# Substitutions in an antibody Fv against a Mut7-C RNase domain-containing protein

The target is a Mut7-C RNase domain-containing protein from Roseivirga, or possibly one domain of it: MRCSSGKIQYDSQQLAEDALIDQHIYKGFAEHQGPQNVYECRDCGYWHMTSKNAERLPRLQEMIDSGEMRKKQQASQWERRF

The starting Fv has these VH and VL chains: VH: EVQLQQSGAELVRPGALVKLSCKASGFPLIEYDLHWVKQRPEQGLEWIGWINPDTGDTIYDPRFRGKASITADTSSNTAYLQLSSLTSEDAAVYYCATKIYRNGISRNYWGQGTTLTVSA VL: DIQMTQSPSSLFASLGGKVTITCKASQDIDKYVAWFQHKPGKGPRLLIHYASTLAPGIPSRFSGSGSGRDYSFSISNLEPEDIATYYCLQLFTDPTFGGGTKLEIK

In silico complex, binder last:
């Protein structure tokens, strides 16, 4: 489903956050690339991702700091390459 | 049609060096990564390493560092596996493999294998 | 390096039956496992990737499941063409194969 803004609608904060993490893994974004957080849209009432003017999602920051994001990105690359 | 065509069987002496080839047809090798895999009848499959033919970058399993060297010649659309200081443990079938994305579908392709025999 | 412990090493089954093969990883590999079929004289054939996703053109009688460290692969409605050796491959780090399972059919 899409909001009138054209953004994908997520039914919950948890679903939006999971999707954000999955996108970082699959797309292989560098630390400052891609969506950085999620928010509840006041126009449609659903959750969206954002890359603008957002503090980074704590879960994303924790995965970056621990090296887990890099490991999962590498695994995703091996899976696609083999 | 996509194919990986590997060079023919080799019989070599211990301590020698051999270079096996894997010729790609139906796609440009420079655009796709390539893997080499070793298969011994009783030991199964072992990943040797990987190459990006565009950059020449390689990654090897630690057990094959110093044993294997992977190269690619994009002008001849051919990848190579060089094995040095051959021993009986190197006698195996060697496969090259790649994954090709076309028309929204990723497909895994393997060569037919090259048998290497090492005799005293 | 991640170790993949594949069980059993060999298997005997009847036509039309079902078999299940397991792989246990030495650490959590987050479903980054593939399953291959290997027949003598041919290169391996990809059957399953990302633990449970069928590769293109692979019939649904092949299936995979698992999470964390524990993964399973099954073949139902066994056919004579399923006589082969089967391998798991972890792709979470630099690739590592399991030890293989020879399947023989009566």

The site lies at the end of the target sequence, where a helix carrying K72, A75, S76, W78, E79 and R81 leads into the loop residue F82. In the starting design, both antibody chains surround the aromatic side chains of target W78 and F82, while VH D33 forms a salt bridge with target R81 and VL D30 forms one with target K72.

Antibody residues are labelled VH or VL and numbered sequentially along each chain, without a standard antibody scheme. All structures and binding effects here are computed predictions, not experimental measurements.

1. The substitution VL H49K replaces a framework histidine that lies against target E79 and hydrogen bonds to it. Computed binding goes down relative to the starting design, which remains the running best. The variant cannot be placed reliably on the target, so its contacts are unknown. Lysine might seem a natural partner for glutamate, but its long, flexible chain may fit this spot less well than the compact ring.

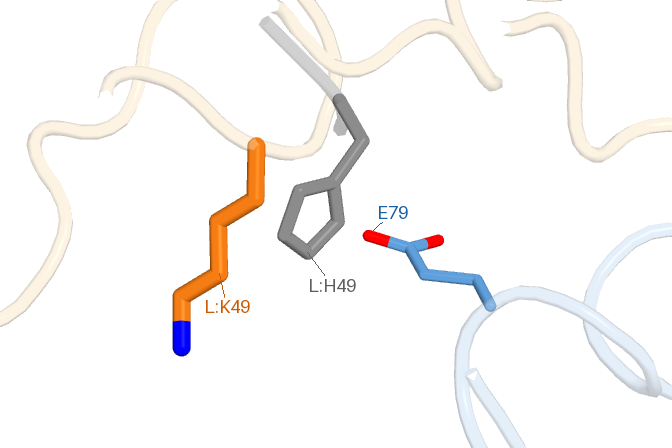
VL H49K is shown near target E79, with the old side chain in gray, the new one in orange and the target residue in blue. Dashes in these pictures mark polar contacts in a single prediction; a bond that most other predictions lack is treated as absent in the text.

2. In CDR-H3, VH N108L puts leucine in place of an asparagine that only grazes target F82. The predicted effect is positive, and this design becomes the running best. Leucine also makes only marginal contact, but its surroundings shift. VH W47 meets target F82, VH W50 meets target R81, and VL D94 hydrogen bonds to target W78. Meanwhile VH W110 leaves target F82, and VH K99 loses its hydrogen bond to the target E79 backbone. A nonpolar neighbor may suit the phenylalanine better, though the benefit could be indirect.

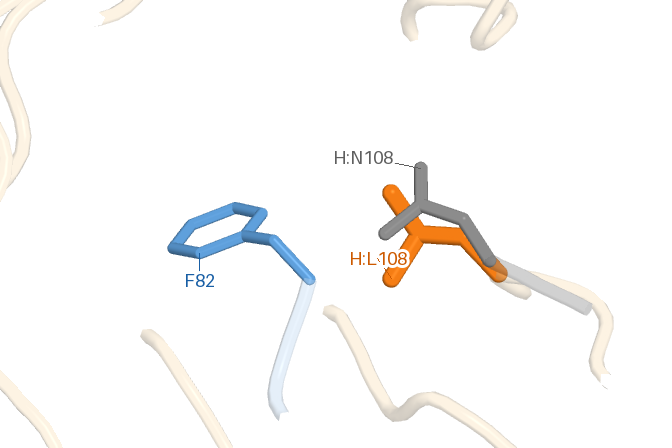
VH N108L is shown beside target F82.

3. VL Y50H changes a CDR-L2 tyrosine that has little contact with target E79. The substitution is expected to enhance affinity and joins VH N108L in the running best. Histidine rests against the glutamate and makes both side-chain and backbone hydrogen bonds with it, while VL H49 gives up its own hydrogen bond there. The smaller ring probably brings a donor into better reach of the carboxylate.

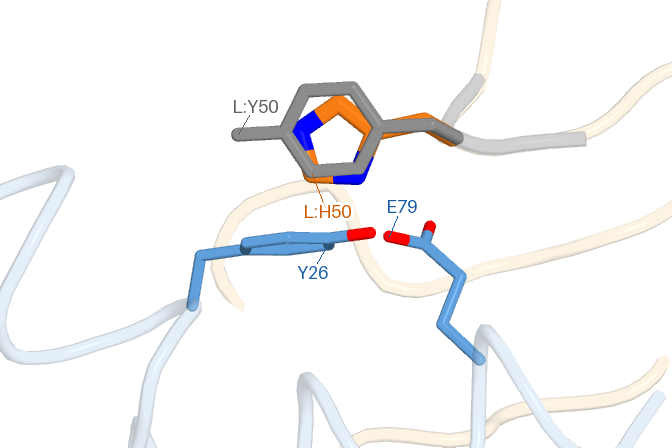
VL Y50H is shown with target Y26 and E79.

4. VL T93P introduces proline into CDR-L3, where threonine brushes target W78. Computed binding is about the same, so the running best keeps threonine. Proline contacts target K71 and makes backbone hydrogen bonds with target Q74 and W78. VL F92 also reaches target K72, while VH W47 loses target F82. A richer set of contacts need not mean stronger predicted binding.

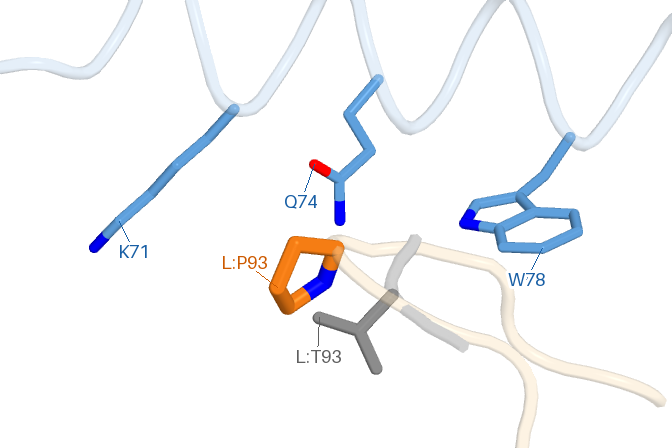
VL T93P is shown with target K71, Q74 and W78.

5. VH K99F replaces a CDR-H3 lysine that lies along target R81 and F82 and hydrogen bonds to the latter's backbone. The predicted effect is strongly negative, and lysine stays. No dependable bound structure emerges. Phenylalanine cannot donate the side-chain hydrogen bond, and its ring may crowd the end of the target chain.

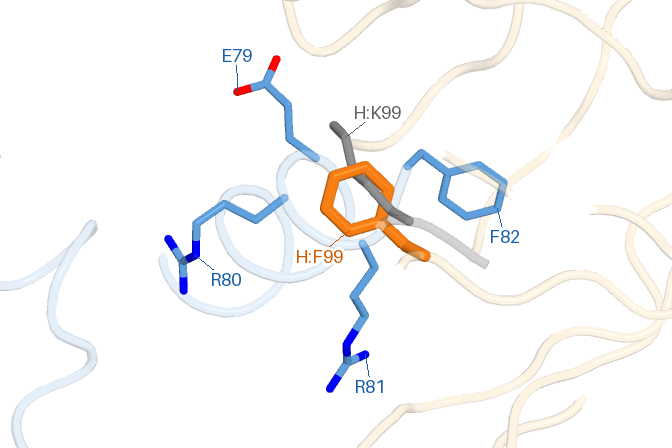
VH K99F is shown with target E79, R80, R81 and F82.

6. In CDR-L3, VL D94M exchanges an aspartate, now only lightly touching target W78, for methionine. Expected affinity hardly changes, and the substitution is left behind. Methionine settles against the tryptophan, VH L108 and VH W110 contact target F82, and VH K99 regains its bond to the target E79 backbone. However, VH H35 parts from target W78, and the gains and losses may cancel.

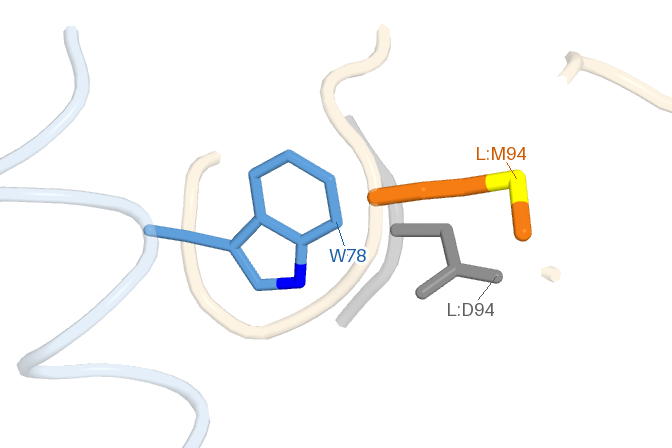
VL D94M is shown beside target W78.

7. VH H35F alters a CDR-H1 histidine that contacts target W78 and F82 and hydrogen bonds to the target R81 backbone. The predicted effect is roughly neutral, leaving the running best as it is. Phenylalanine retains only the contact with target F82. Either the histidine's other interactions contribute little, or a more hydrophobic ring makes up for them.

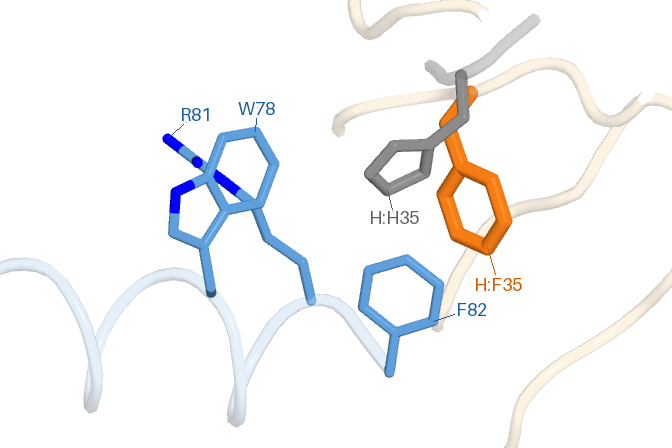
VH H35F is shown with target W78, R81 and F82.

8. VL L89Y places tyrosine at a CDR-L3 position where leucine sits against target F82. Computed binding goes down sharply, so leucine is retained. The variant's binding geometry is uncertain, but a plausible explanation is that the space around target F82 cannot take a larger, rigid ring with a polar tip.

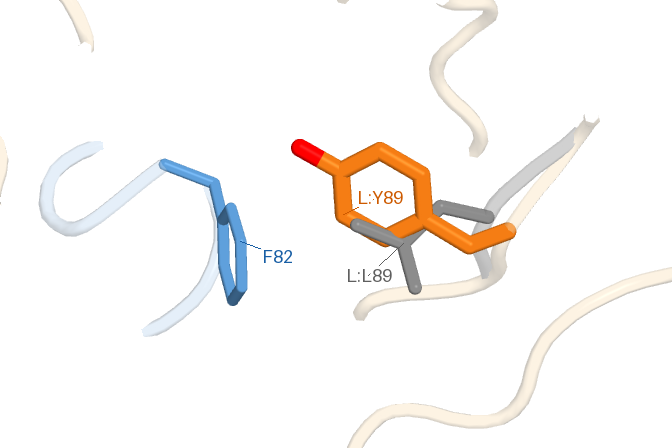
VL L89Y is shown near target F82, with the variant laid onto the earlier design's pose.

9. VL L91Y makes the same exchange at a CDR-L3 leucine that touches target W78, E79 and F82. This design is expected to reduce affinity greatly and is set aside. It yields no trustworthy arrangement on the target. Because leucine lies against both aromatic target residues, a different shape here could disturb their packing together.

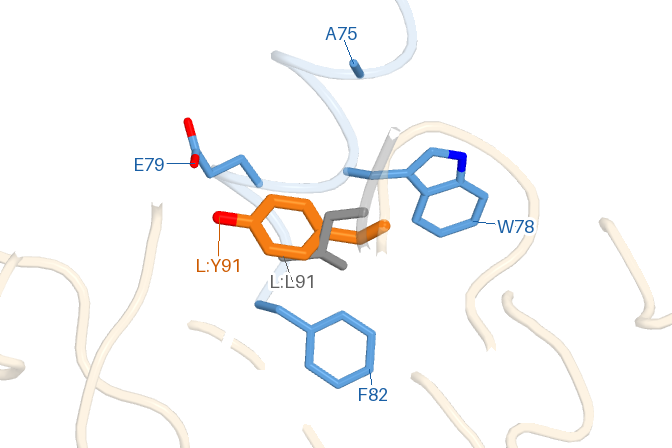
VL L91Y is superimposed on the earlier design's pose, with target A75, W78, E79 and F82.

10. VH D33N removes the charge from the CDR-H1 aspartate that forms a salt bridge with target R81. Computed binding holds about level, and the running best keeps aspartate. Asparagine makes only slight contact with the arginine. The salt bridge therefore seems to offer little net benefit, perhaps because pairing the charges costs them favorable interactions with water.

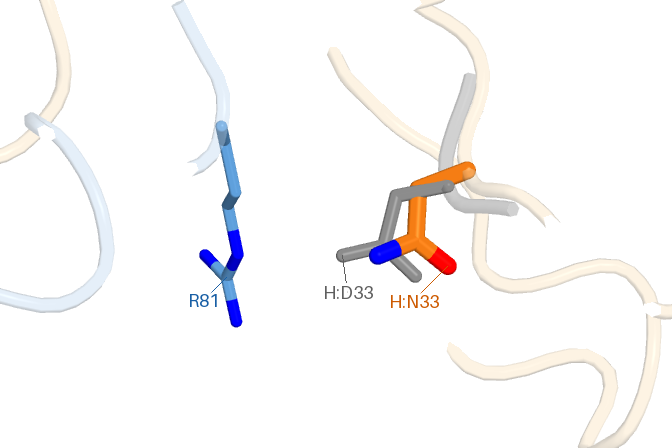
VH D33N is shown beside target R81.

11. VH D33F replaces that same partner of target R81 with an aromatic residue. The predicted effect is large and negative, and the substitution is dropped. Phenylalanine lies against the arginine, VH L108 and VL F36 gain contact with target F82, and VH H35 loses target W78. Since uncharged asparagine is tolerated, the ring's bulk or hydrophobicity is a likelier cause than the missing charge.

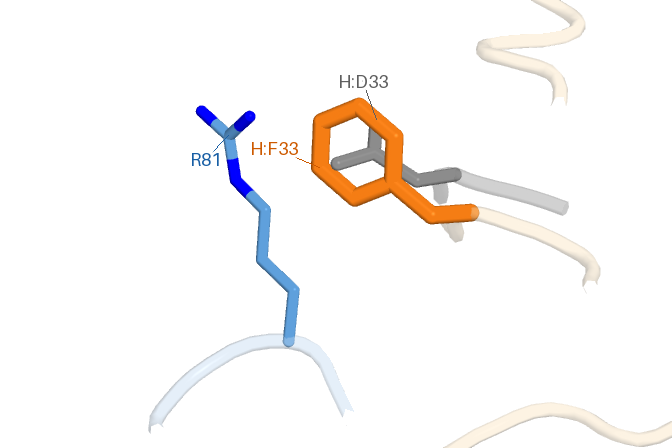
VH D33F is shown beside target R81.

12. With VL L89M, methionine takes over from the leucine next to target F82. Affinity is expected to stay much the same, so the running best is unchanged. Methionine preserves that contact, although VH H35 loses target W78 and VH W47 loses target F82. A flexible, nonpolar chain near leucine's size apparently fits where tyrosine does not.

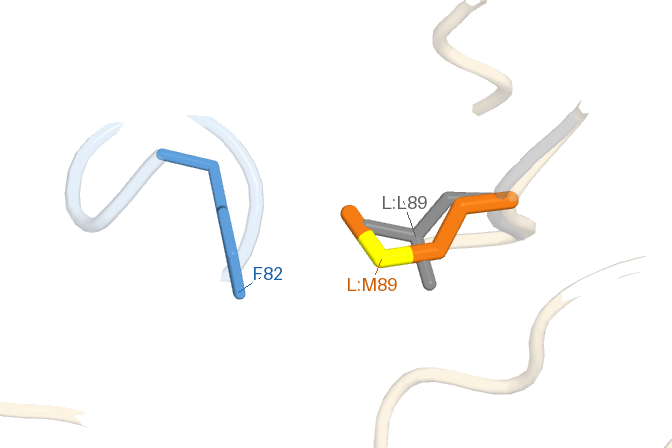
VL L89M is shown beside target F82.

13. VL D94P puts proline in place of the CDR-L3 aspartate at the edge of target W78. Computed binding goes up, and the substitution is carried forward with VH N108L and VL Y50H. Proline has no persistent target contact of its own. Elsewhere, VL D30 packs against target K72, and contacts seen in the starting design return between VL Y32 and target S76 and between VL F36 and target F82. Methionine removes the same charge without benefit, so proline may act by restraining the loop in a useful shape.

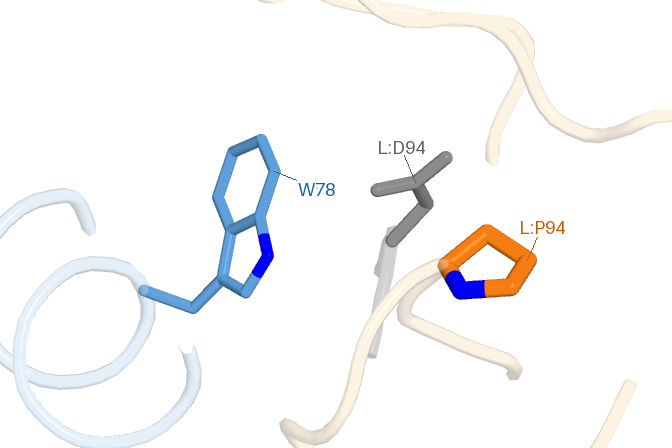
VL D94P is shown near target W78.

14. In CDR-H2, VH I59V shortens an isoleucine that rests on target W78. Computed binding falls steeply, and isoleucine remains in the running best. The modelled complex is too uncertain to supply contacts. Valine is only one carbon smaller, which suggests that packing against the tryptophan depends on a close fit.

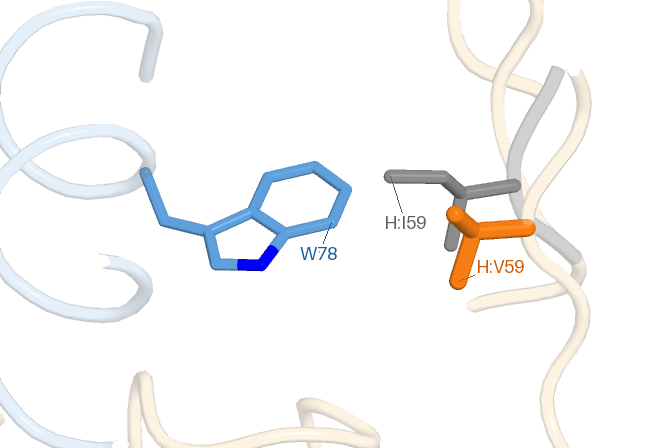
VH I59V is shown beside target W78.

15. VL L91I swaps the leucine contacting target W78, E79 and F82 for its isomer. A large reduction in affinity is expected, and the design is not kept. There is no reliable placement to inspect. Isoleucine preserves size and hydrophobicity but branches closer to the backbone. Together with the tyrosine result, this points to a need for leucine's particular shape.

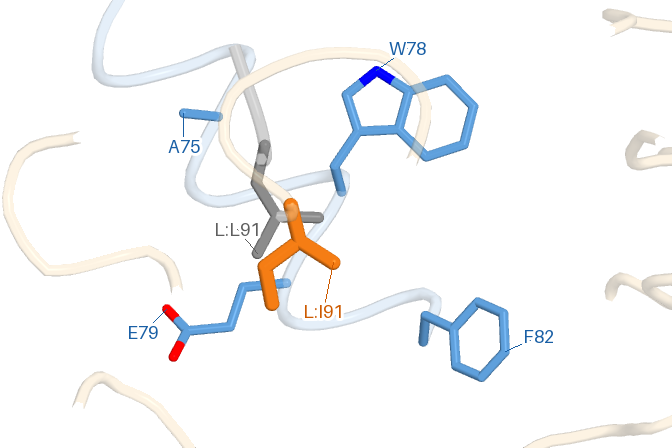
VL L91I is shown with target A75, W78, E79 and F82.

16. VH I59M gives a longer, unbranched side chain to the position where isoleucine meets target W78. The predicted effect is strongly negative, so the running best stands. Methionine still touches the tryptophan and VH K99 gains target R80, but VL F36 loses target F82 and VL F92 loses target K72. With valine also disfavored, isoleucine's shape may help set how the helix sits across both chains.

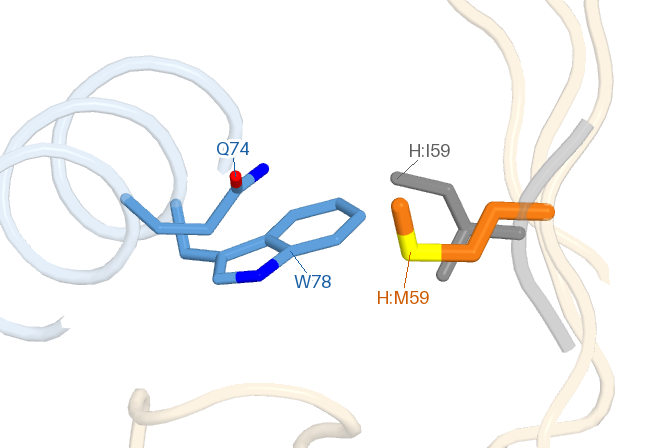
VH I59M is shown with target Q74 and W78.

17. VH L29I changes a CDR-H1 leucine that makes no consistent contact with the target. Computed binding is essentially unchanged, and leucine is kept. Isoleucine likewise stays clear of the target, which probably explains why the exchange matters so much less here than at VL L91.

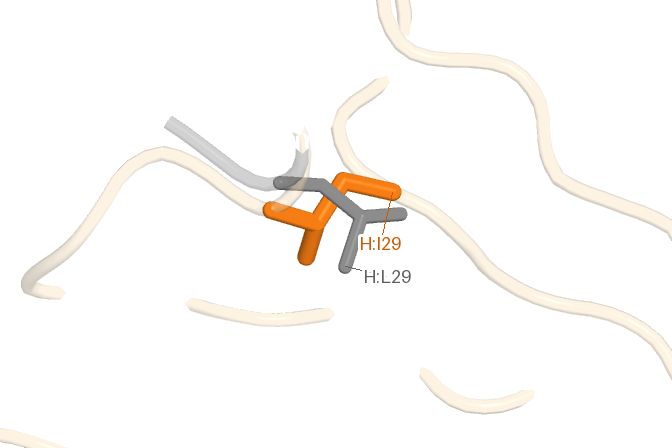
VH L29I is shown with no target residue close enough to draw.

The best design overall combines VH N108L, VL Y50H and VL D94P: VH: EVQLQQSGAELVRPGALVKLSCKASGFPLIEYDLHWVKQRPEQGLEWIGWINPDTGDTIYDPRFRGKASITADTSSNTAYLQLSSLTSEDAAVYYCATKIYRNGISRLYWGQGTTLTVSA VL: DIQMTQSPSSLFASLGGKVTITCKASQDIDKYVAWFQHKPGKGPRLLIHHASTLAPGIPSRFSGSGSGRDYSFSISNLEPEDIATYYCLQLFTPPTFGGGTKLEIK

Its computed binding is far better than that of the starting design, although confidence in the predicted interface is only moderate.

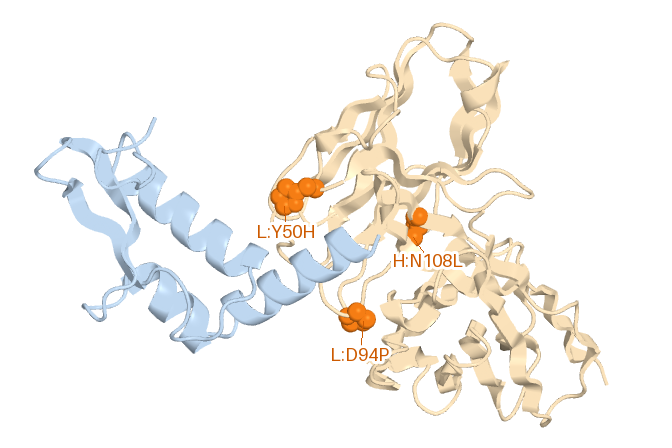
The whole final complex is shown with the target in pale blue, the Fv in pale orange and the side chains that differ from the start as orange spheres.

Against this target, the predictions favor a closely fitted, largely nonpolar surface around target W78 and F82. VH I59 and VL L91 appear especially sensitive to shape, since even conservative replacements sharply lower computed binding. VL position 89 accepts leucine or methionine, and VH position 35 accepts a histidine or phenylalanine ring. Leucine is preferred to asparagine at VH position 108. VH W47, VH W50, VL F36 and VL P95 complete this surface in the model, though they are not varied.

Around that core, the predictions favor lysine at VH position 99, within hydrogen-bonding reach of the target backbone, and histidines at VL positions 49 and 50, near target E79. VH position 33 suits a small polar residue facing target R81, with the charge optional. Proline is favored at VL position 94, probably for its effect on the loop, but brings no predicted gain at VL position 93.

The predictions argue against aromatic replacements at VH positions 33 and 99 and VL positions 89 and 91, against lysine at VL position 49, and against changing the length or branching of VH I59 and VL L91.